# A nanobody interface with bacterial acylphosphatase

Target, a bacterial acylphosphatase: MLQYKLKIVGVVQGVGFRYFVRQKATRLELTGAVWNCPDGSVEVVVQGEQALLDQLVEQCKLGPAYSKVATVDVEREEVCDNLMGFEIRR

Starting binder, a nanobody (VHH): QVQLQESGGGLVQAGGSLRLSCAASGSTSSIDSMGWYRQAPGKEREFVAAILWDGNTNYRDSVKGRFTISRDNAKNTVYLQMNSLKPEDTAVYYCAAEDISPLYGGNYWGQGTQVTVSS

Predicted structure:
Amino acid sequence: MLQYKLKIVGVVQGVGFRYFVRQKATRLELTGAVWNCPDGSVEVVVQGEQALLDQLVEQCKLGPAYSKVATVDVEREEVCDNLMGFEIRR
Amino acid sequence: QVQLQESGGGLVQAGGSLRLSCAASGSTSSIDSMGWYRQAPGKEREFVAAILWDGNTNYRDSVKGRFTISRDNAKNTVYLQMNSLKPEDTAVYYCAAEDISPLYGGNYWGQGTQVTVSS
Repeated sequence: MLQYKLKIVGVVQGVGFRYFVRQKATRLELTGAVWNCPDGSVEVVVQGEQALLDQLVEQCKLGPAYSKVATVDVEREEVCDNLMGFEIRR
Repeated sequence: QVQLQESGGGLVQAGGSLRLSCAASGSTSSIDSMGWYRQAPGKEREFVAAILWDGNTNYRDSVKGRFTISRDNAKNTVYLQMNSLKPEDTAVYYCAAEDISPLYGGNYWGQGTQVTVSS
């Protein structure tokens, strides 16, 4: 069980990115949350096995149709509490 | 659960202006953003502009300074003011909305409105 924090920069807000992330994470049985940041980025916190986390990162680099992903920064974090499900925030 | 209706398209000379409208109806309380996309013949649909729940806006680089997105919350309507139009702006313009409802969340699309800019 690992935890990643992603910061996704580009044309990523207002293009369905958060639903794209939830859909992909749910299919991979990953748990966490995704939200829009005031600086125009999208951030994700996600827990699971490393191989599945890395697959989600690769999906985020592609992004949904109509997005333009410039960067995806990945930070490995310590798991303090298990997250339940996958939540979209504002 | 969310229906989007565009209006305001038409034929205009290069350098001219148009104002597009998109009215949202149905279950609109959890719409988090609304925006505009466009698709020219033989090309992929591309992002144009969006306005978020907090009022922040995002634009495609090629339209910055020429296009302005705004919203009337009382009418659940967004507008795209398009100035200094170029033939390259010719496309079908689609309204889109992001709904964050747990049960019905997703992306919703309008039917599109044609914008044609003659040289």

## The site

Residues are numbered sequentially along each chain, with no antibody numbering scheme. The site centres on a glycine-rich target loop, V12 to G16, and the adjoining helix that carries R18 and Y19. Target residues Y66 and R90 extend this surface.

In the starting design, binder D32 in CDR1 forms salt bridges with target R18 and R90. Binder E98 in CDR3 also pairs with target R18, lies against target G14 and G16, and hydrogen-bonds to the backbone of the latter. The framework supplies a largely nonpolar surface: binder Y37, R45 and W109 rest against target Y66, and binder F47 covers target V11 and V15.

All structures and outcomes here come from computation, so each verdict reflects a predicted interface and not a measured affinity. Each mutant is made from the best design so far, called the reference, and is compared with it.

## CDR3 and the surface around the glycine-rich loop

With L103->D + G106->L on the binder, predicted binding goes up relative to the starting design. Binder L103 has no consistent partner, and the aspartate replacing it only grazes target Y19. At position 106, a glycine that brushes target Y19 gives way to a leucine lying against target Y66, a natural match of aliphatic side chain and aromatic ring. Binder L52 also gains contact with target N36. This mutant alone cannot divide the credit between the substitutions, and both pass into the new reference.

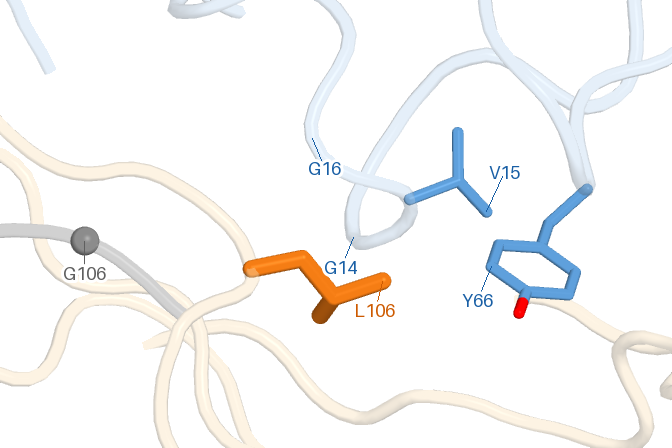
G106->L near target G14, V15, G16 and Y66, with the old binder laid onto the new pose, the old side chain gray, the new one orange and target residues blue. The close-ups each come from a single predicted structure, whose polar contacts are dashed; the text follows the consensus of the predictions, so the two can differ.

The S33->D mutant is predicted to bind more loosely than the reference. Binder S33 makes only glancing contact with target G14, whereas the aspartate presses against it, forms a salt bridge with target R18 and hydrogen-bonds to target N36. Elsewhere, however, binder L106 leaves target Y66 for Y19, and binder L52 loses target N36. These losses may outweigh the local gains, or another carboxylate may crowd an arginine already served by binder D32 and E98. Serine stays.

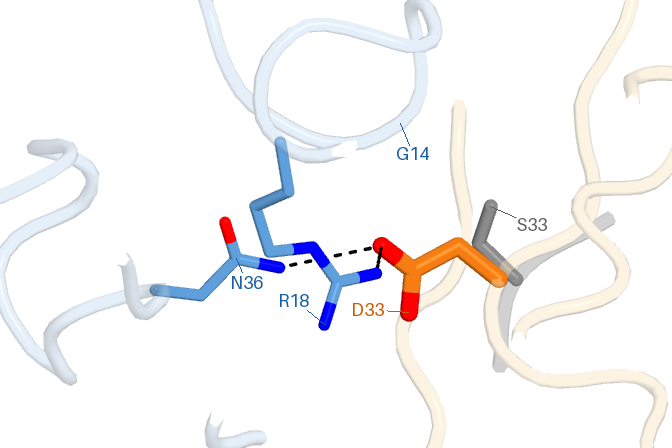
S33->D on the binder, with target G14, R18 and N36.

Of the reference and the N56->G + L106->G mutant, the better predicted binder is the reference. Binder N56 in CDR2 hydrogen-bonds to the backbone of target P38, while glycine there finds no lasting contact. Glycine at 106 gives up target Y66 and merely skims target Y19. The contact of binder L52 with target N36 disappears too, as does the hydrogen bond from binder N58 to the target Q13 backbone. Either substitution could account for the decline, and neither is kept.

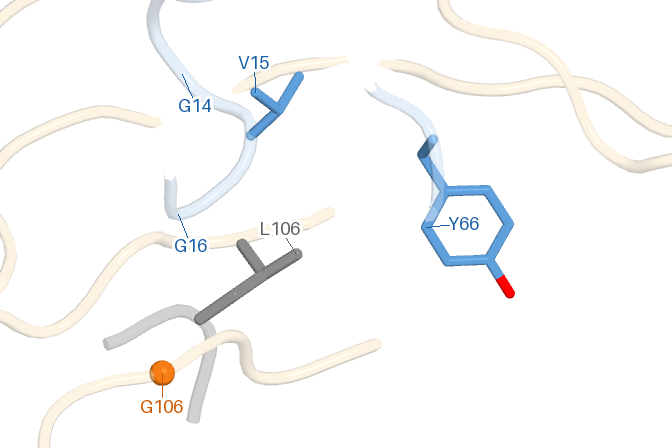
L106->G on the binder, with target G14, V15, G16 and Y66.

Put simply, L106->N is expected to make this binder hold the target less tightly. Asparagine is close to leucine in size but polar, and it settles against target Y19 instead of Y66. Binder L52 again loses target N36, and binder N58 loses its bond to the target Q13 backbone. An amide seems a poor substitute for a hydrocarbon here, and the reference is unchanged.

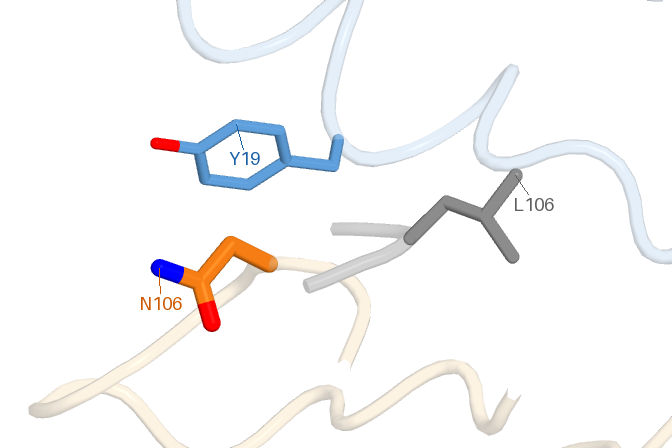
L106->N beside target Y19, with the old binder laid onto the new pose.

With L106->A, the modelled interaction is undermined. Alanine is nonpolar like leucine, but it makes no stable contact with the target, and no other contacts are lost. This makes it a cleaner test of position 106, suggesting that the side chain needs enough length to reach target Y66. Leucine is retained.

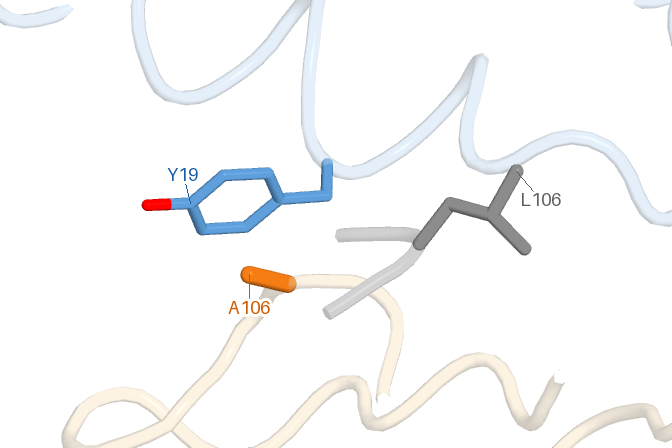
L106->A and target Y19, with the old binder superposed on the new pose.

Predicted engagement of the target by the Y104->S mutant persists essentially unchanged. Binder Y104 only brushes target Y19, and serine does the same. Since the whole ring can go at no evident cost, it probably contributes little in this reference. The substitution is not carried forward.

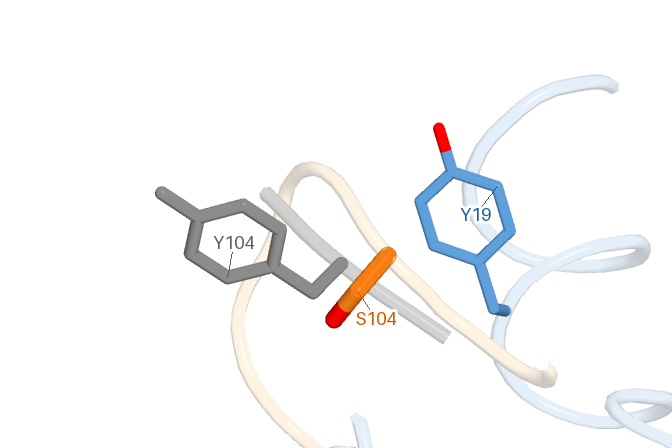
Y104->S on the binder, beside target Y19.

## CDR2 and the contacts around target R18 and R90

With N58->G on the binder, predicted binding goes down against the reference. Binder N58 hydrogen-bonds to the backbone of target Q13; the glycine instead makes a main-chain hydrogen bond with the target P38 backbone, and the nanobody shifts on the target. Binder Y37 trades the backbone of target G14 for that of Q13 and meets target V11, while binder E44 gains a salt bridge with target K68. Binder Y37 and R45 both lose target Y66. The asparagine, which stays, may therefore help position the framework some distance away.

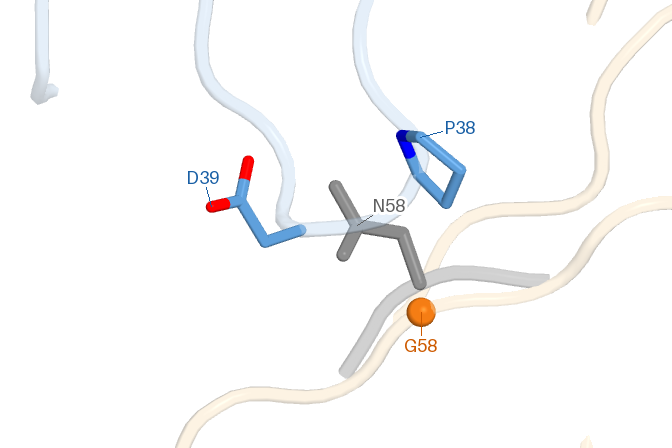
N58->G near target P38 and D39, with the old binder laid onto the new pose.

The D32->Y mutant is predicted to bind far more loosely than the reference. The substitution replaces the carboxylate that bridges target R18 and R90 with a bulky, neutral ring. No reliable binding arrangement emerges for the mutant, so its contacts cannot be described. Lost charge, added bulk or both could be responsible, and D32 stays.

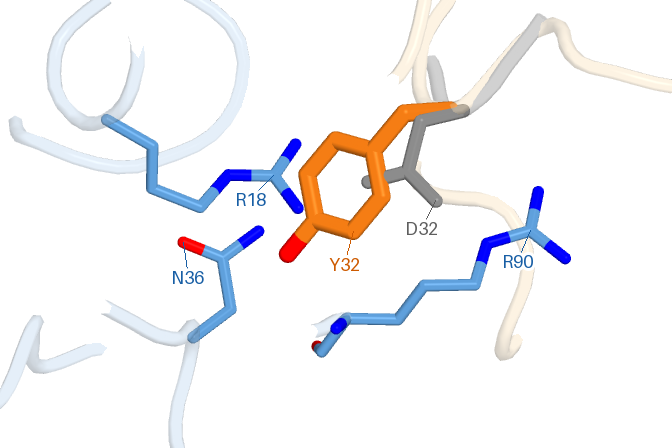
D32->Y near target R18, N36 and R90, with the mutant laid onto the earlier design's pose.

Between the reference and the I100->L mutant, neither is clearly the better predicted binder. Both isomers rest against target R90, whose long side chain offers nonpolar surface as well as charge. Binder L52 loses target N36 with no apparent penalty, which cautions against blaming that contact for earlier declines. The reference keeps I100.

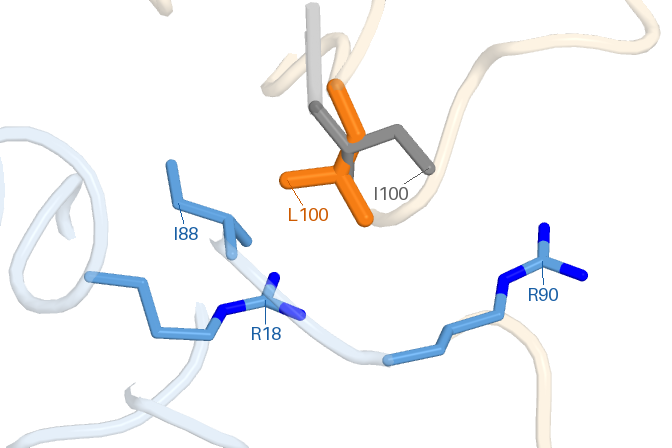
I100->L on the binder, with target R18, I88 and R90.

In plain terms, D32->N is expected to make the binder hold the target far less tightly. Asparagine nearly preserves the shape of aspartate but cannot form its salt bridges with target R18 and R90, and again the complex cannot be placed with confidence. Read alongside the tyrosine mutant, this points to negative charge as the property that matters at binder position 32. Aspartate is retained.

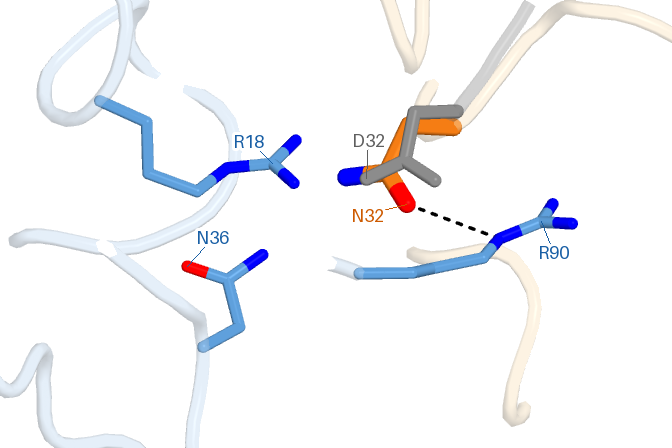
D32->N on the binder, with target R18, N36 and R90.

## CDR3 along the target helix

With Y104->H, the modelled interaction is largely undisturbed. Histidine has the same marginal contact with target Y19 as tyrosine. A smaller, more polar ring thus fares like serine, as expected for a position at the rim of the interface. The reference keeps Y104.

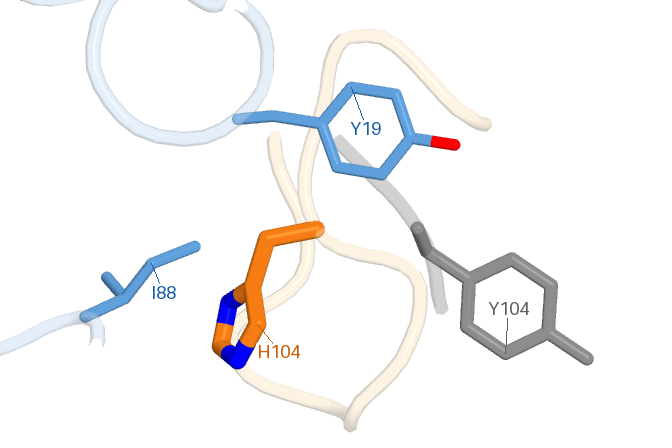
Y104->H on the binder, with target Y19 and I88.

Predicted engagement of the target intensifies in the P102->S mutant. Proline and serine both hydrogen-bond to target R22 through the binder backbone, so the differences lie elsewhere. Binder D32 gains a hydrogen bond to target Y19 and binder E98 comes to rest against the same tyrosine, while binder L52 loses target N36. Removing the constraint of the proline ring may let CDR3 settle more favorably along the helix. This mutant becomes the reference.

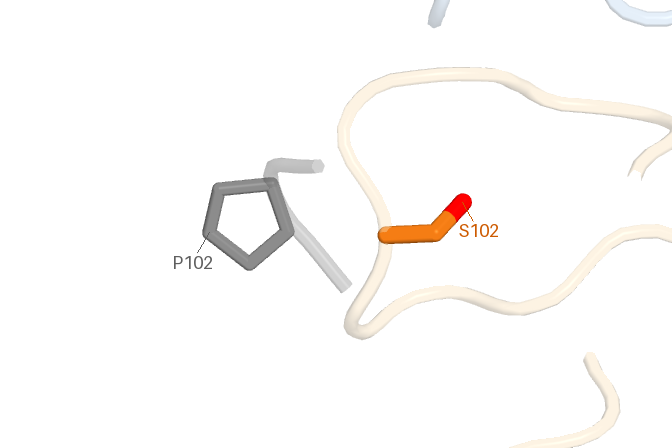
P102->S, with the old binder laid onto the new pose and no target residue near enough to draw.

With D103->I on the binder, predicted binding falls below that of the reference. Both side chains only skim target Y19 and R22, but binder D32 loses its hydrogen bond to target Y19, and binder E98 no longer lies against target G16. A carboxylate near an arginine can be attractive even without close contact, and isoleucine would forfeit that attraction. D103 stays.

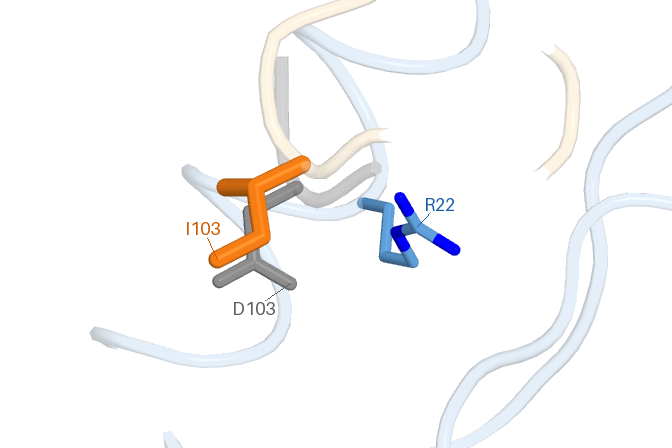
D103->I on the binder, beside target R22.

The D103->L mutant, which restores the starting residue, is also predicted to be looser than the reference. Leucine grazes target Y19 and R22 just as aspartate does, so the contacts do not explain the result. That both hydrophobic replacements fall short is consistent with a preference for negative charge near target R22. Aspartate is again retained.

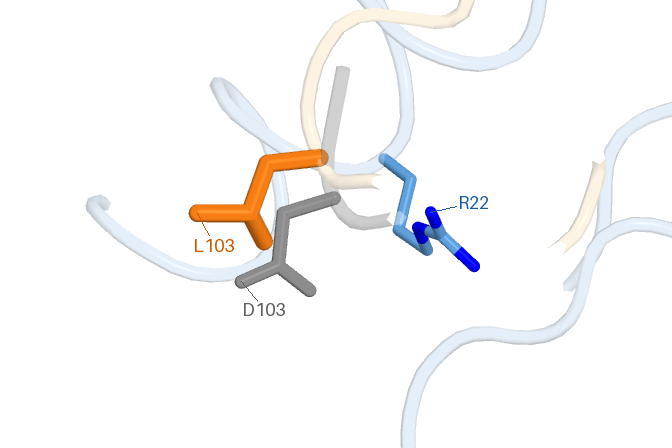
D103->L on the binder, beside target R22.

## CDR2 at target Q13 and CDR3 near target Y19

Of the reference and the L52->T mutant, the better predicted binder is the mutant. Threonine lies against target Q13, as leucine does. The gains appear at binder N56, which now hydrogen-bonds to target Q13 and to the backbone of target C37 and P38. A smaller residue at 52 plausibly lets CDR2 seat its polar groups more closely. T52 joins the reference.

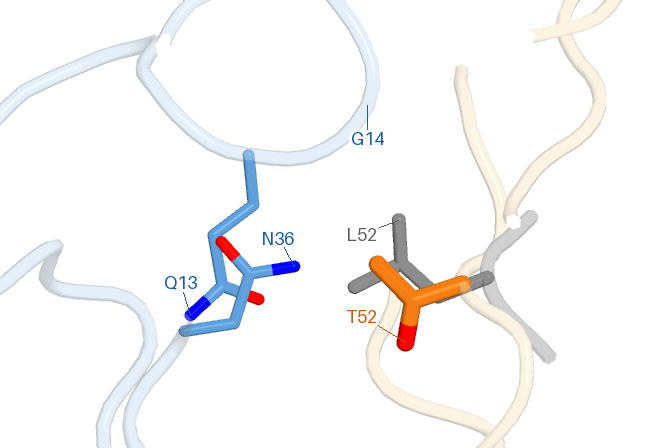
L52->T on the binder, with target Q13, G14 and N36.

Put simply, Y104->D is expected to leave the binder holding the target much as before. Aspartate, like tyrosine, makes only light contact with target Y19. Although the site is rich in arginine, extra negative charge apparently helps only where it is suitably placed. The substitution is not adopted.

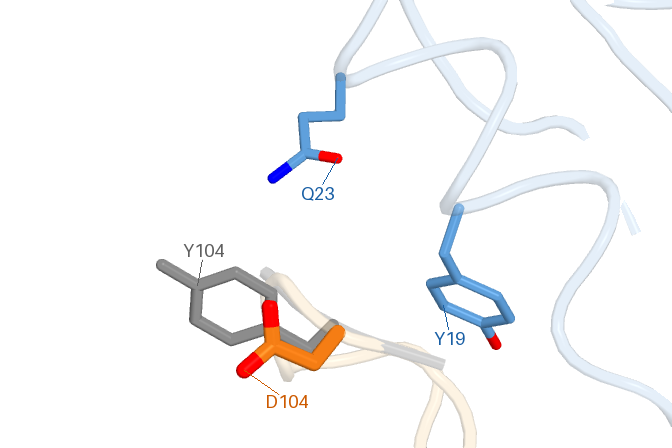
Y104->D on the binder, with target Y19 and Q23.

With S102->Q, the computed interaction is essentially undisturbed. The hydrogen bond to target R22 survives, since it comes from the binder backbone. Glutamine does about as well as serine, which suggests that the earlier gain comes from removing proline and owes little to the serine hydroxyl. The reference keeps S102.

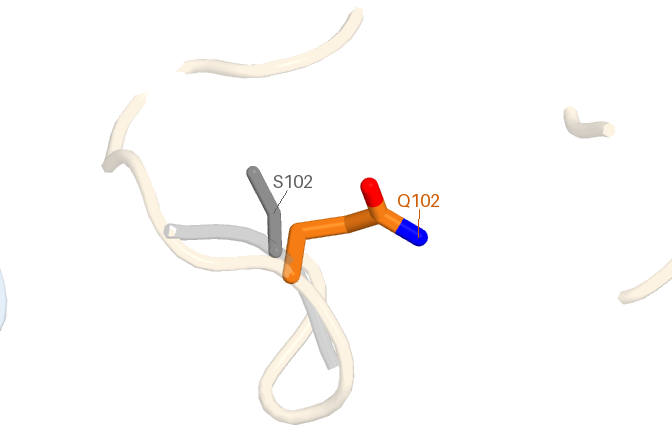
S102->Q on the binder, with no target residue near enough to draw.

Predicted engagement by the Y104->I mutant remains about the same. Isoleucine, like the tyrosine it replaces, scarcely reaches target Y19. Small polar, aromatic, acidic and aliphatic side chains have now all behaved alike at this position, and Y104 stays.

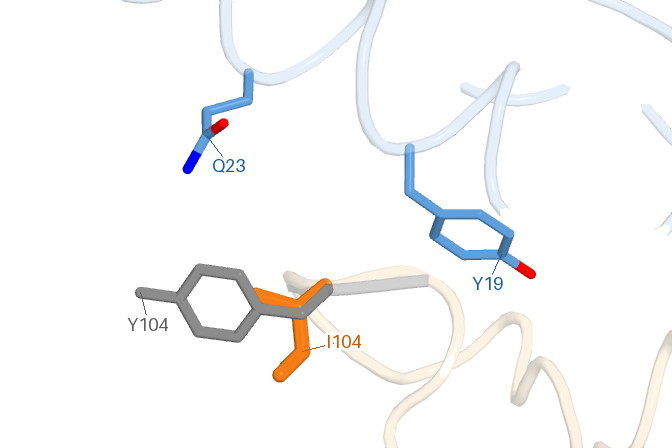
Y104->I on the binder, with target Y19 and Q23.

With D99->G on the binder, predicted binding rises above that of the reference. Binder D99 only brushes target Y19 and glycine has no regular partner, but the surrounding contacts reorganize. Binder D103 now presses against target R22, binder Y104 against target R18, and binder F47 against target Y66. In exchange, binder E98 loses target Y19, binder I100 loses target R90, and the backbone of binder S102 releases target R22. Glycine permits backbone angles that other residues resist, and may let CDR3 adopt a better-fitting shape. The substitution is carried forward.

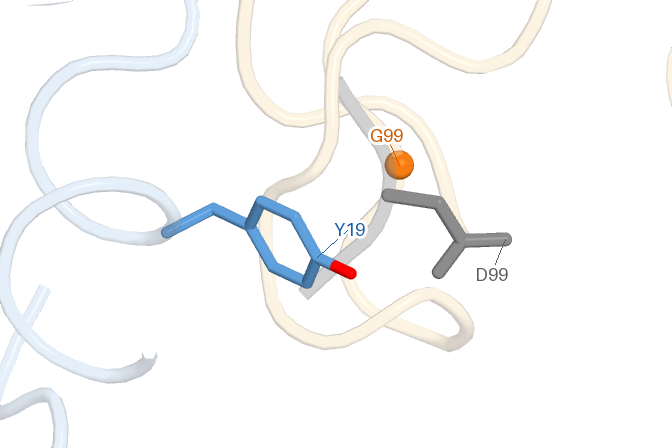
D99->G on the binder, beside target Y19.

## The interface as a whole

The best design overall carries L52->T + D99->G + P102->S + L103->D + G106->L. It is predicted to bind far better than the starting nanobody, and its interface is modelled with confidence.

Final binder: QVQLQESGGGLVQAGGSLRLSCAASGSTSSIDSMGWYRQAPGKEREFVAAITWDGNTNYRDSVKGRFTISRDNAKNTVYLQMNSLKPEDTAVYYCAAEGISSDYGLNYWGQGTQVTVSS

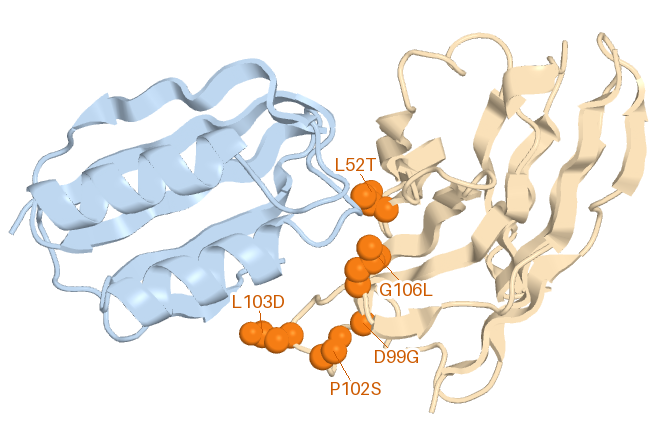
The whole final complex, with the target pale blue, the binder pale orange and side chains that differ from the start shown as orange spheres.

The predictions favor acidic side chains placed directly against the target's arginines. Binder D32 pairs with target R18 and R90, binder E98 with target R18, and binder D103, in the final design, with target R22. They also favor a nonpolar side chain of leucine's reach at binder position 106, where it joins framework Y37, R45, F47 and W109 around target Y66. In CDR2, the preferred arrangement has a compact threonine at 52, with asparagines at 56 and 58 hydrogen-bonding to the target backbone.

In CDR3, the predictions favor glycine at 99 and serine or glutamine over proline at 102, probably for reasons of loop shape. Binder position 104 tolerates every replacement tried, but those comparisons all precede D99->G. In the final design Y104 lies against target R18, I88 and R90, so that tolerance may no longer hold.

On the same predicted evidence, the change most to be avoided in the binder is loss of the charge at 32. Also disfavored are hydrophobic residues at 103, short or polar residues at 106, glycine at 58, and an additional aspartate at 33.